Side-chain swaps in a minibinder for snaclec 5-like

The target is snaclec 5-like, from Euacanthomorphacea.

Target sequence: MNDSAPPLILIRENKTWAEALDYCRENYNDLVSVYDRHIQGWAAEKAKLADSPYVWLGIRYTCTMGFWFWVGGQQPCYENWAQGKGTGDCEMSGAMERAGDSQWFSLSDAQRLNFICSNNTNVD

Starting minibinder: DDDDEASRAFVRLVYERLEAYLREDLRADDELLASLRRASRRGKRGLIQALIRVVIDYEIARSRGEDAERVDAIFIERIAEALAAYQ

Predicted starting complex, target first:
Amino acid sequence: MNDSAPPLILIRENKTWAEALDYCRENYNDLVSVYDRHIQGWAAEKAKLADSPYVWLGIRYTCTMGFWFWVGGQQPCYENWAQGKGTGDCEMSGAMERAGDSQWFSLSDAQRLNFICSNNTNVD
Amino acid sequence: DDDDEASRAFVRLVYERLEAYLREDLRADDELLASLRRASRRGKRGLIQALIRVVIDYEIARSRGEDAERVDAIFIERIAEALAAYQ
């Protein structure tokens, strides 16, 4: 599958991170993983259409293991955290701001936000 | 090549941190810990994804205030199942 136009879908319903994850896994593939700047650009275009001030991404801090990870099991190499906003703590997940430079913020996973699903099924 | 080494480093980190948690926080038995170490040496790509999904489900269950003893037991069971499925 090529990267020229990944099928990102903005879901304009406010859900907690866990509910958003379940929705994407049931209806598409997963919450979006933003592993390079090209996907960042496409995700940012979708985020600008959101009804919430942030949209959930598929990045989460695991207290069990003590690091940020993409829910698909990919290493977080590319990062776009707003300065000082990527600090990890229990029950935190990453969201992209709708406005500004579409940077990422660590937010409580209990917040109800719009979210972006990916329908990319390329599994290695 | 740097991406390949970083990917292998991440995989090692996942296994190391998951083992430490199982050993120190959940006091998992030695057979499960040994099985995890054996799986880490085999390096199956799909196993990391499965383990991460099990960890996510576990953390969500704990955050919802479910019975911690039961949630921990289910977590251990799901880890063992993932290890068995990915020889």

None of these binders has been made or tested, so every structure and binding effect here is a computed prediction.

What does S7R do in the binder's first helix? Result: The mutant is predicted to bind more weakly than the starting design, our baseline. The backbone of S7 hydrogen-bonds to target Q75, whereas R7 makes no lasting contact. Arginine has the same backbone groups, so its bulk may disturb the local fit.

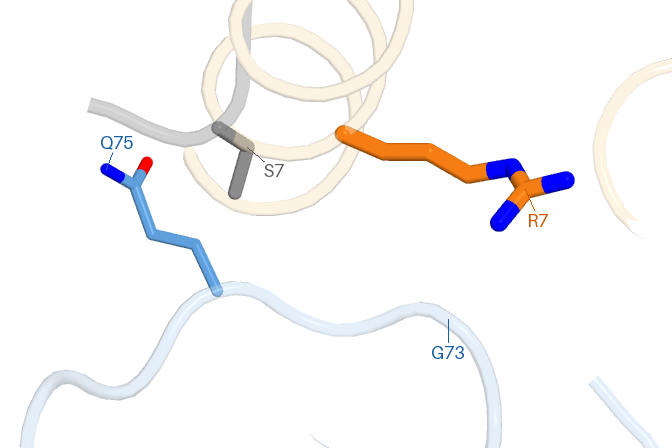
S7R near target G73 and Q75, with the old side chain gray, the new one orange and target residues blue. These views use one predicted model apiece and draw its polar contacts as dashes; the text follows the consensus of the predictions, so the two can differ.

How about S35A, in the second helix? Result: Predicted binding is essentially unchanged. Neither serine nor alanine engages the target here, which probably makes the hydroxyl dispensable. The baseline keeps serine.

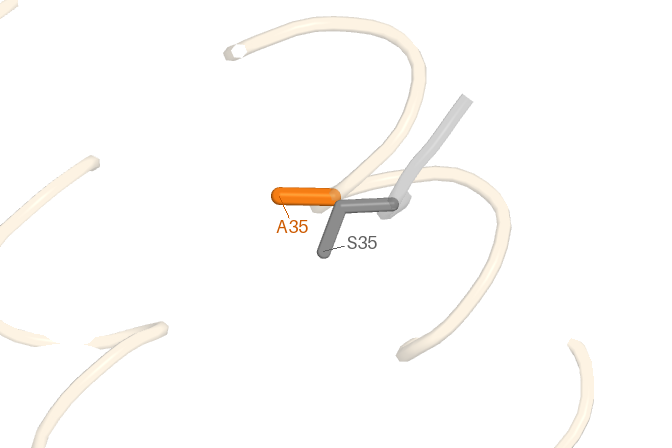
S35A, with no target residue close enough to draw.

What if L13F in the first helix joins Y58T and S63K in the third? Result: The modelled interface deteriorates sharply. Binder F13 still packs against target F67, but T58 gives up a faint touch on target T64. K63 trades packing on target E91 for a salt bridge to D109, while binder I52 and I60 lose contact with target G73 and A18. The new charge pair does not rescue the combination.

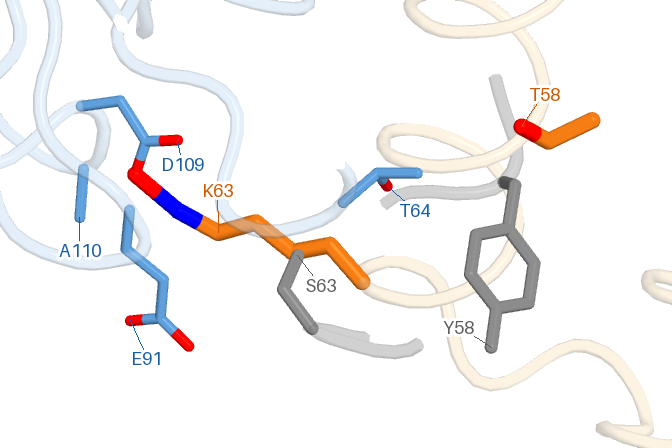
S63K and Y58T with target T64, E91 and D109.

How do S7A, F10Y and R64E fare together? Result: They are predicted to diminish binding. Binder A7 only grazes target Q75, without the hydrogen bond. Y10 stays on Q75 but shifts from the aromatic F67 to P76, and binder E64 loses arginine's slight contact with target A18. Any of these could contribute.

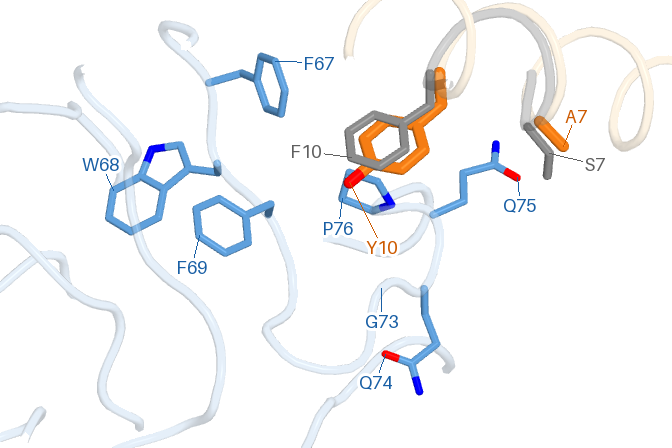
F10Y and S7A with target F67, Q75 and P76.

What happens with A6F, near the start of the first helix? Result: Predicted binding is greatly reduced. Alanine hardly reaches target Q75, while phenylalanine lies along the loop from G73 to Q75. Binder I52 loses G73, and I60 moves from target A18 to W17. The ring may nudge the binder out of its fit, though the contacts do not explain so large an effect.

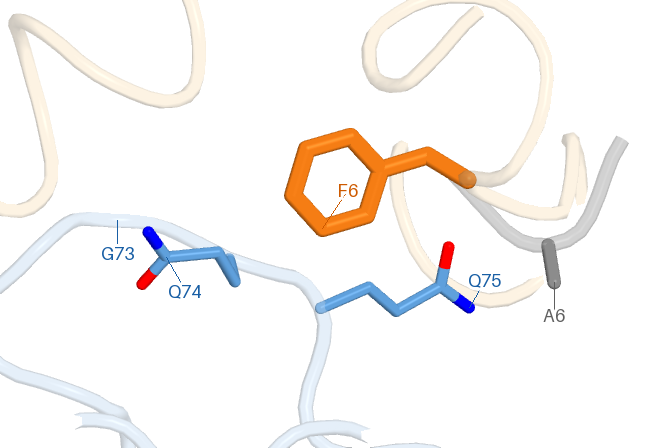
A6F beside target G73, Q74 and Q75.

Does R64Y, in the third helix, make a difference? Result: The predicted effect is neutral. Both side chains merely brush target A18, so exchanging a charge for a ring seems to matter little at this edge. The swap is not kept.

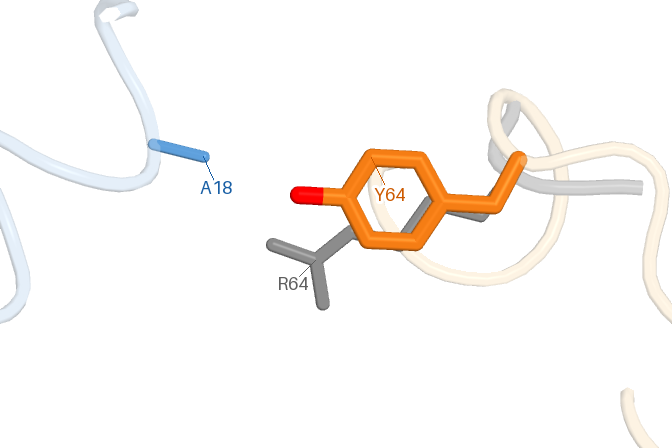
R64Y near target A18.

What comes of R45I, Q49K and S63T, all in the third helix? Result: This mutant is predicted to bind more weakly. Binder position 45 stays clear of the target. K49 replaces a hydrogen bond to the backbone of target G72 with a salt bridge to D30, and T63 adds a hydrogen bond to target E91. Meanwhile, binder I52 and I56 lose target G73 and V71. The polar gains may not repay that lost packing.

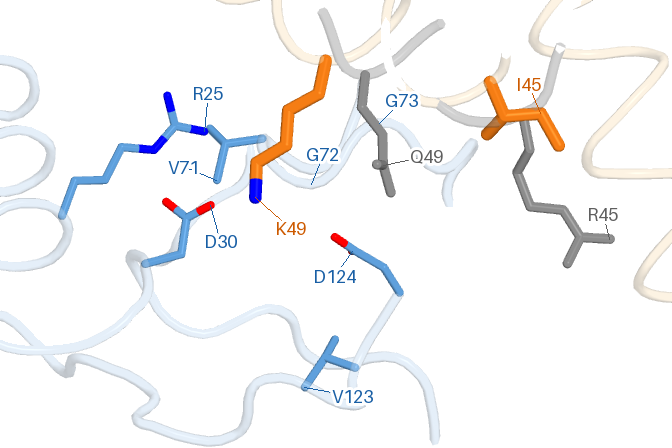
Q49K and R45I with target D30, V71, G72 and G73.

And Q49K alongside R12Q and R45D? Result: Predicted binding stays about level, and the baseline stands. Binder positions 12 and 45 make no stable contact before or after. K49 loses the hydrogen bond to target G72 and this time finds no partner, suggesting that this bond is not essential.

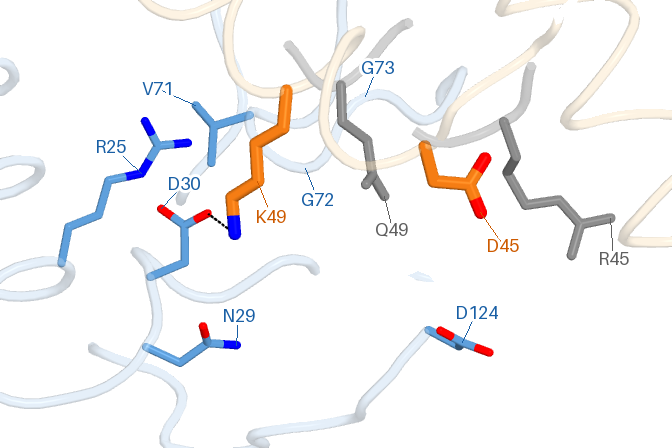
Q49K and R45D with target R25, D30 and G72.

What about A6H, Y21H and I60G? Result: The predicted effect is negative. Binder H6 makes no steady contact, and H21 packs on target T64 as tyrosine did. Glycine at 60 has no side chain to offer target A18, and binder I52, V55 and I56 each lose some packing. Glycine also tends to destabilize helices, a plausible but unproven contributor here.

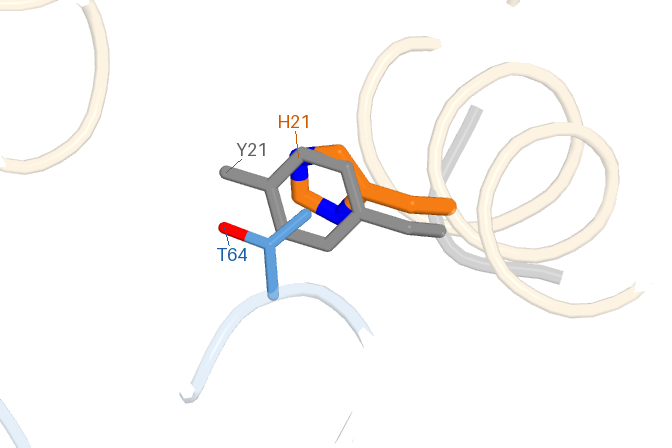
Y21H beside target T64.

How does the third helix respond to E59H? Result: The mutant is predicted to bind far more weakly. Binder E59 forms a salt bridge with target R60 and hydrogen-bonds to T62, T64 and the backbone of C63 and T64. Histidine keeps a hydrogen bond to R60 and packing on T62 but loses the rest. A carboxylate seems well matched to this pocket of positive charge and hydrogen-bond donors, which a mostly neutral ring cannot satisfy.

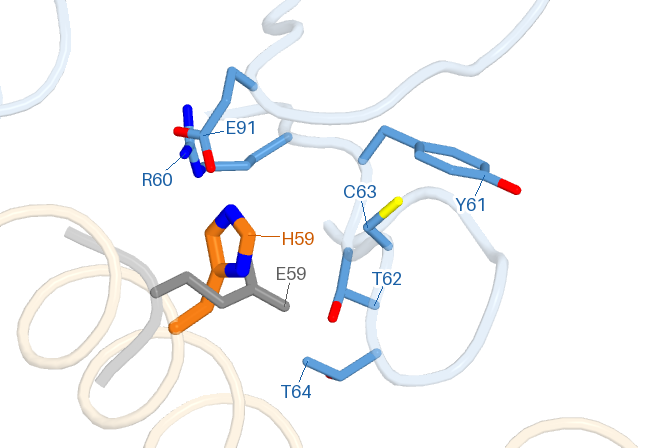
E59H with target R60, T62, C63 and T64.

What do S7G, R17Q and Y21R do along the first helix? Result: Predicted binding falls steeply. Binder G7 loses target Q75. The shorter Q17 still packs on target M65 but gives up arginine's hydrogen bond to that residue's backbone and its packing on F67. Binder R21 gains a hydrogen bond to the backbone of target T64, apparently too little to compensate.

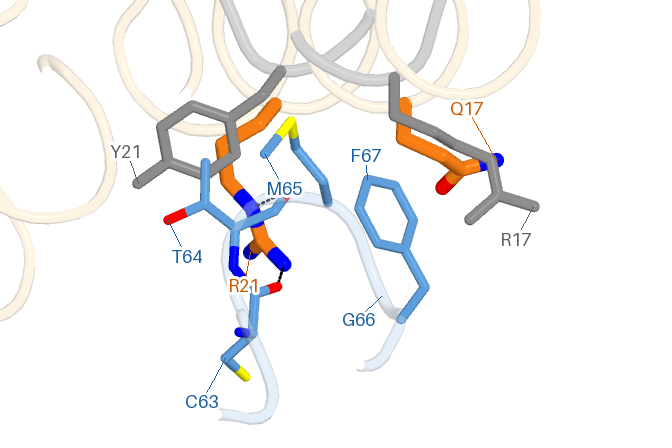
R17Q and Y21R with target T64, M65 and F67.

What follows from I52L, in the third helix? Result: The swap is predicted to boost binding, and this mutant becomes the baseline. Leucine keeps isoleucine's packing on target F69 and drops G73, while binder Q49 gains packing on target G72. The contacts say little about why this helps. Leucine branches farther from the backbone, which may suit both the helix and this hydrophobic surface.

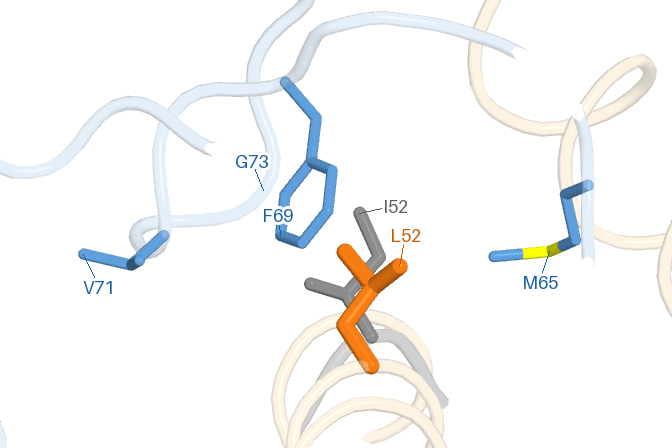
I52L with target M65, F69, V71 and G73.

What if F10L, V55L and E59L go onto that baseline? Result: The modelled interface deteriorates badly, and the binder shifts position. L10 holds only target P76, where phenylalanine spanned F67 and G73 to Q75. Binder L55 keeps target M65 but loses T64. L59 packs on target T62, T64 and F69 yet cannot make glutamate's polar bonds, a likely cost given the E59H result.

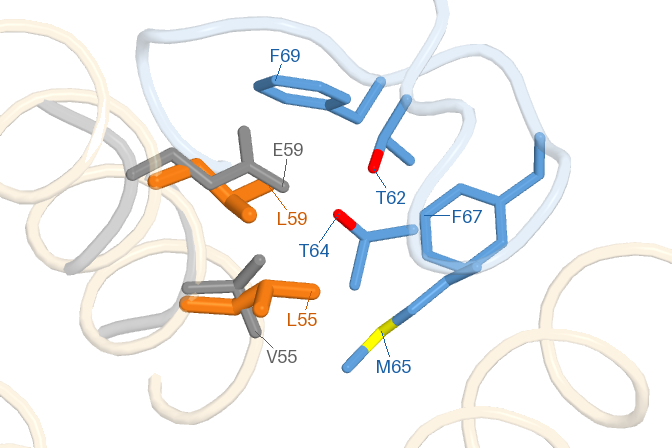
E59L and V55L with target T62, T64, M65 and F69, the old binder laid onto the new pose.

How do F10I, L18I and E59S compare? Result: Predicted binding is much reduced, again with a shifted pose. Binder I10 leaves target F67 for the stretch from Q75 to C77, and I18 sits more firmly on target M65. S59 hydrogen-bonds to target R60, but serine is short and uncharged, and the salt bridge and loop hydrogen bonds disappear.

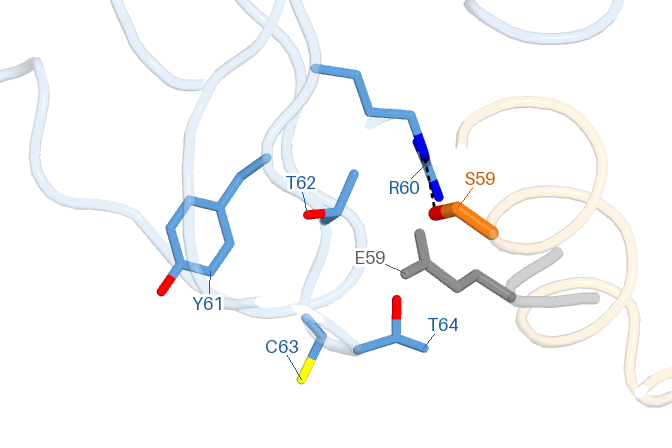
E59S with target R60, T62, C63 and T64.

What is the effect of R45L, I56H and E59D? Result: They are predicted to diminish binding severely. Binder position 45 remains out of contact. The more polar H56 keeps target W17 but loses the hydrophobic L21 and F69. D59 retains the charge and the hydrogen bonds to target T62 and T64, but misses R60 and the loop backbone. Reach may matter as well as charge, although I56H could share the blame.

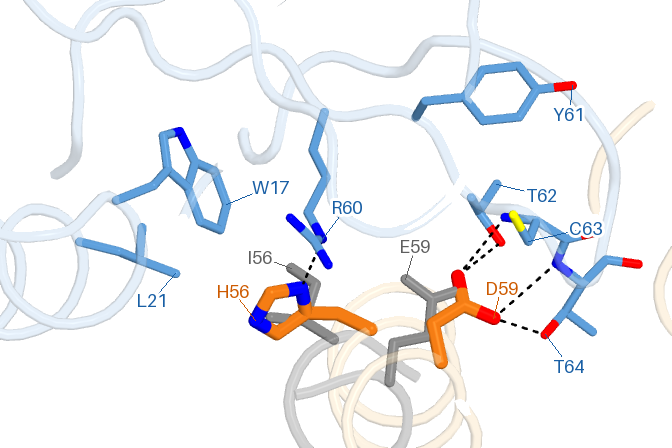
E59D and I56H with target W17, L21, R60, T62 and T64.

Where do F10Y, L52F and I60Y lead? Result: The mutant is predicted to bind more tightly and becomes the baseline. Binder F52 spreads from target F69 onto M65, F67 and G73. Binder Y60 extends from target A18 to W17, R60 and D109, hydrogen-bonding to the last two. Y10 narrows its contacts to target Q75 and P76. The rings at 52 and 60 plausibly fill space that smaller side chains left open, but no swap is isolated, and F10Y also appeared in a mutant with reduced predicted binding.

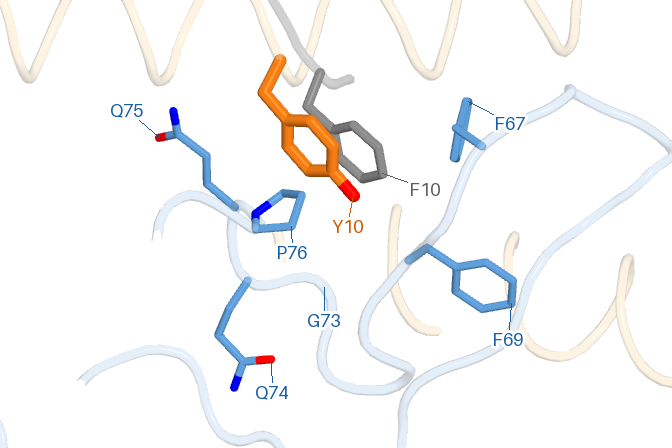
F10Y with target F67, Q75 and P76.

What happens when Y10L, Y58E and Y60F are added? Result: The predicted effect is negative. Binder L10 keeps target Q75 and P76, and E58 gains a hydrogen bond to target T64, while its neighbor E59 loses one to the backbone of target C63. F60 preserves tyrosine's packing but cannot hydrogen-bond to target R60 and D109. That points to a useful hydroxyl without proving it.

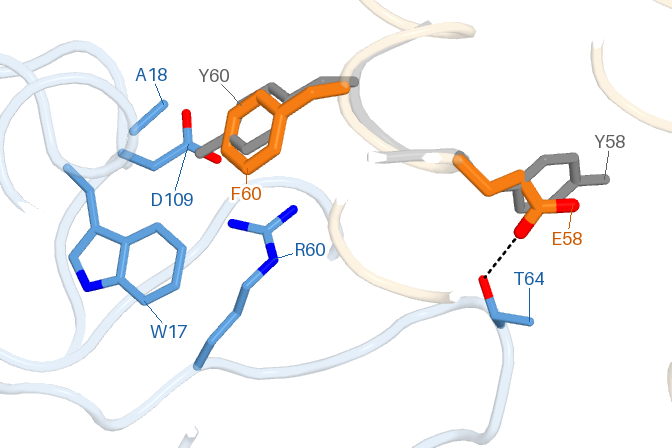
Y60F and Y58E with target W17, A18, R60, T64 and D109.

How about V14N, R17F and R53A? Result: Predicted binding is sharply reduced. Binder N14 puts a polar amide against target F67 in place of valine. F17 still packs on target M65 and F67 but loses the hydrogen bond to the M65 backbone. A53 escapes the like charge of target R25, yet gives up most of its packing there and a salt bridge to D22. Each loss could play a part.

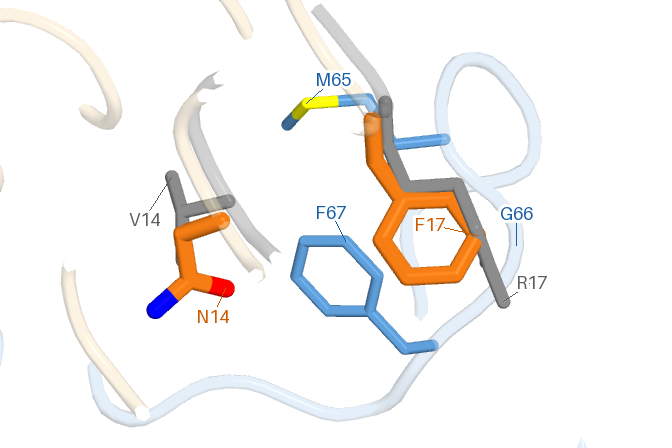
R17F and V14N with target M65, G66 and F67.

The best design overall carries F10Y, I52F (by way of leucine) and I60Y. It is predicted to bind far more tightly than the start, with a confidently modelled interface.

Final minibinder: DDDDEASRAYVRLVYERLEAYLREDLRADDELLASLRRASRRGKRGLIQALFRVVIDYEYARSRGEDAERVDAIFIERIAEALAAYQ

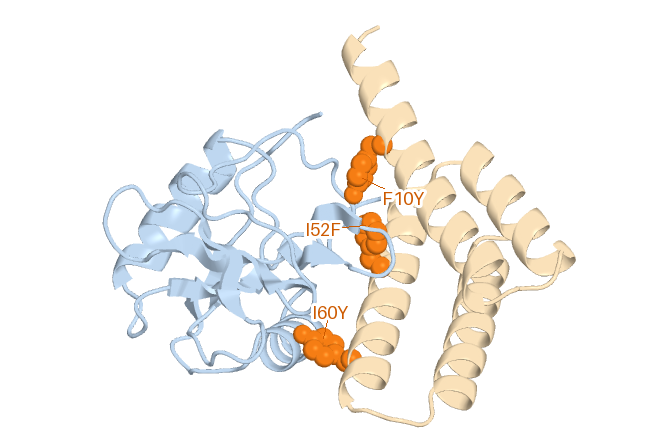
The final complex, with the target pale blue, the binder pale orange and side chains that differ from the start as orange spheres.

For this target, the predictions most clearly favor glutamate at binder position 59, reaching target R60 and the stretch from T62 to T64. Every mutant replacing it has much weaker predicted binding, though only histidine was tried alone. They also favor hydrophobic cover for target M65, F67 and F69, supplied by phenylalanine at binder position 52 along with L13, V14, L18 and V55, while binder I56 links target F69 to W17 and L21.

On evidence from combined swaps, the predictions prefer tyrosine at binder position 60, to pack and hydrogen-bond at target R60 and D109, and arginines at 17 and 53, for the target's M65 backbone and D22. They argue against a bulky ring at binder position 6, arginine at 7 and, less directly, polar residues at 14 and 56. A new salt bridge or hydrogen bond is no guarantee of better predicted binding, especially when existing contacts are lost along the way.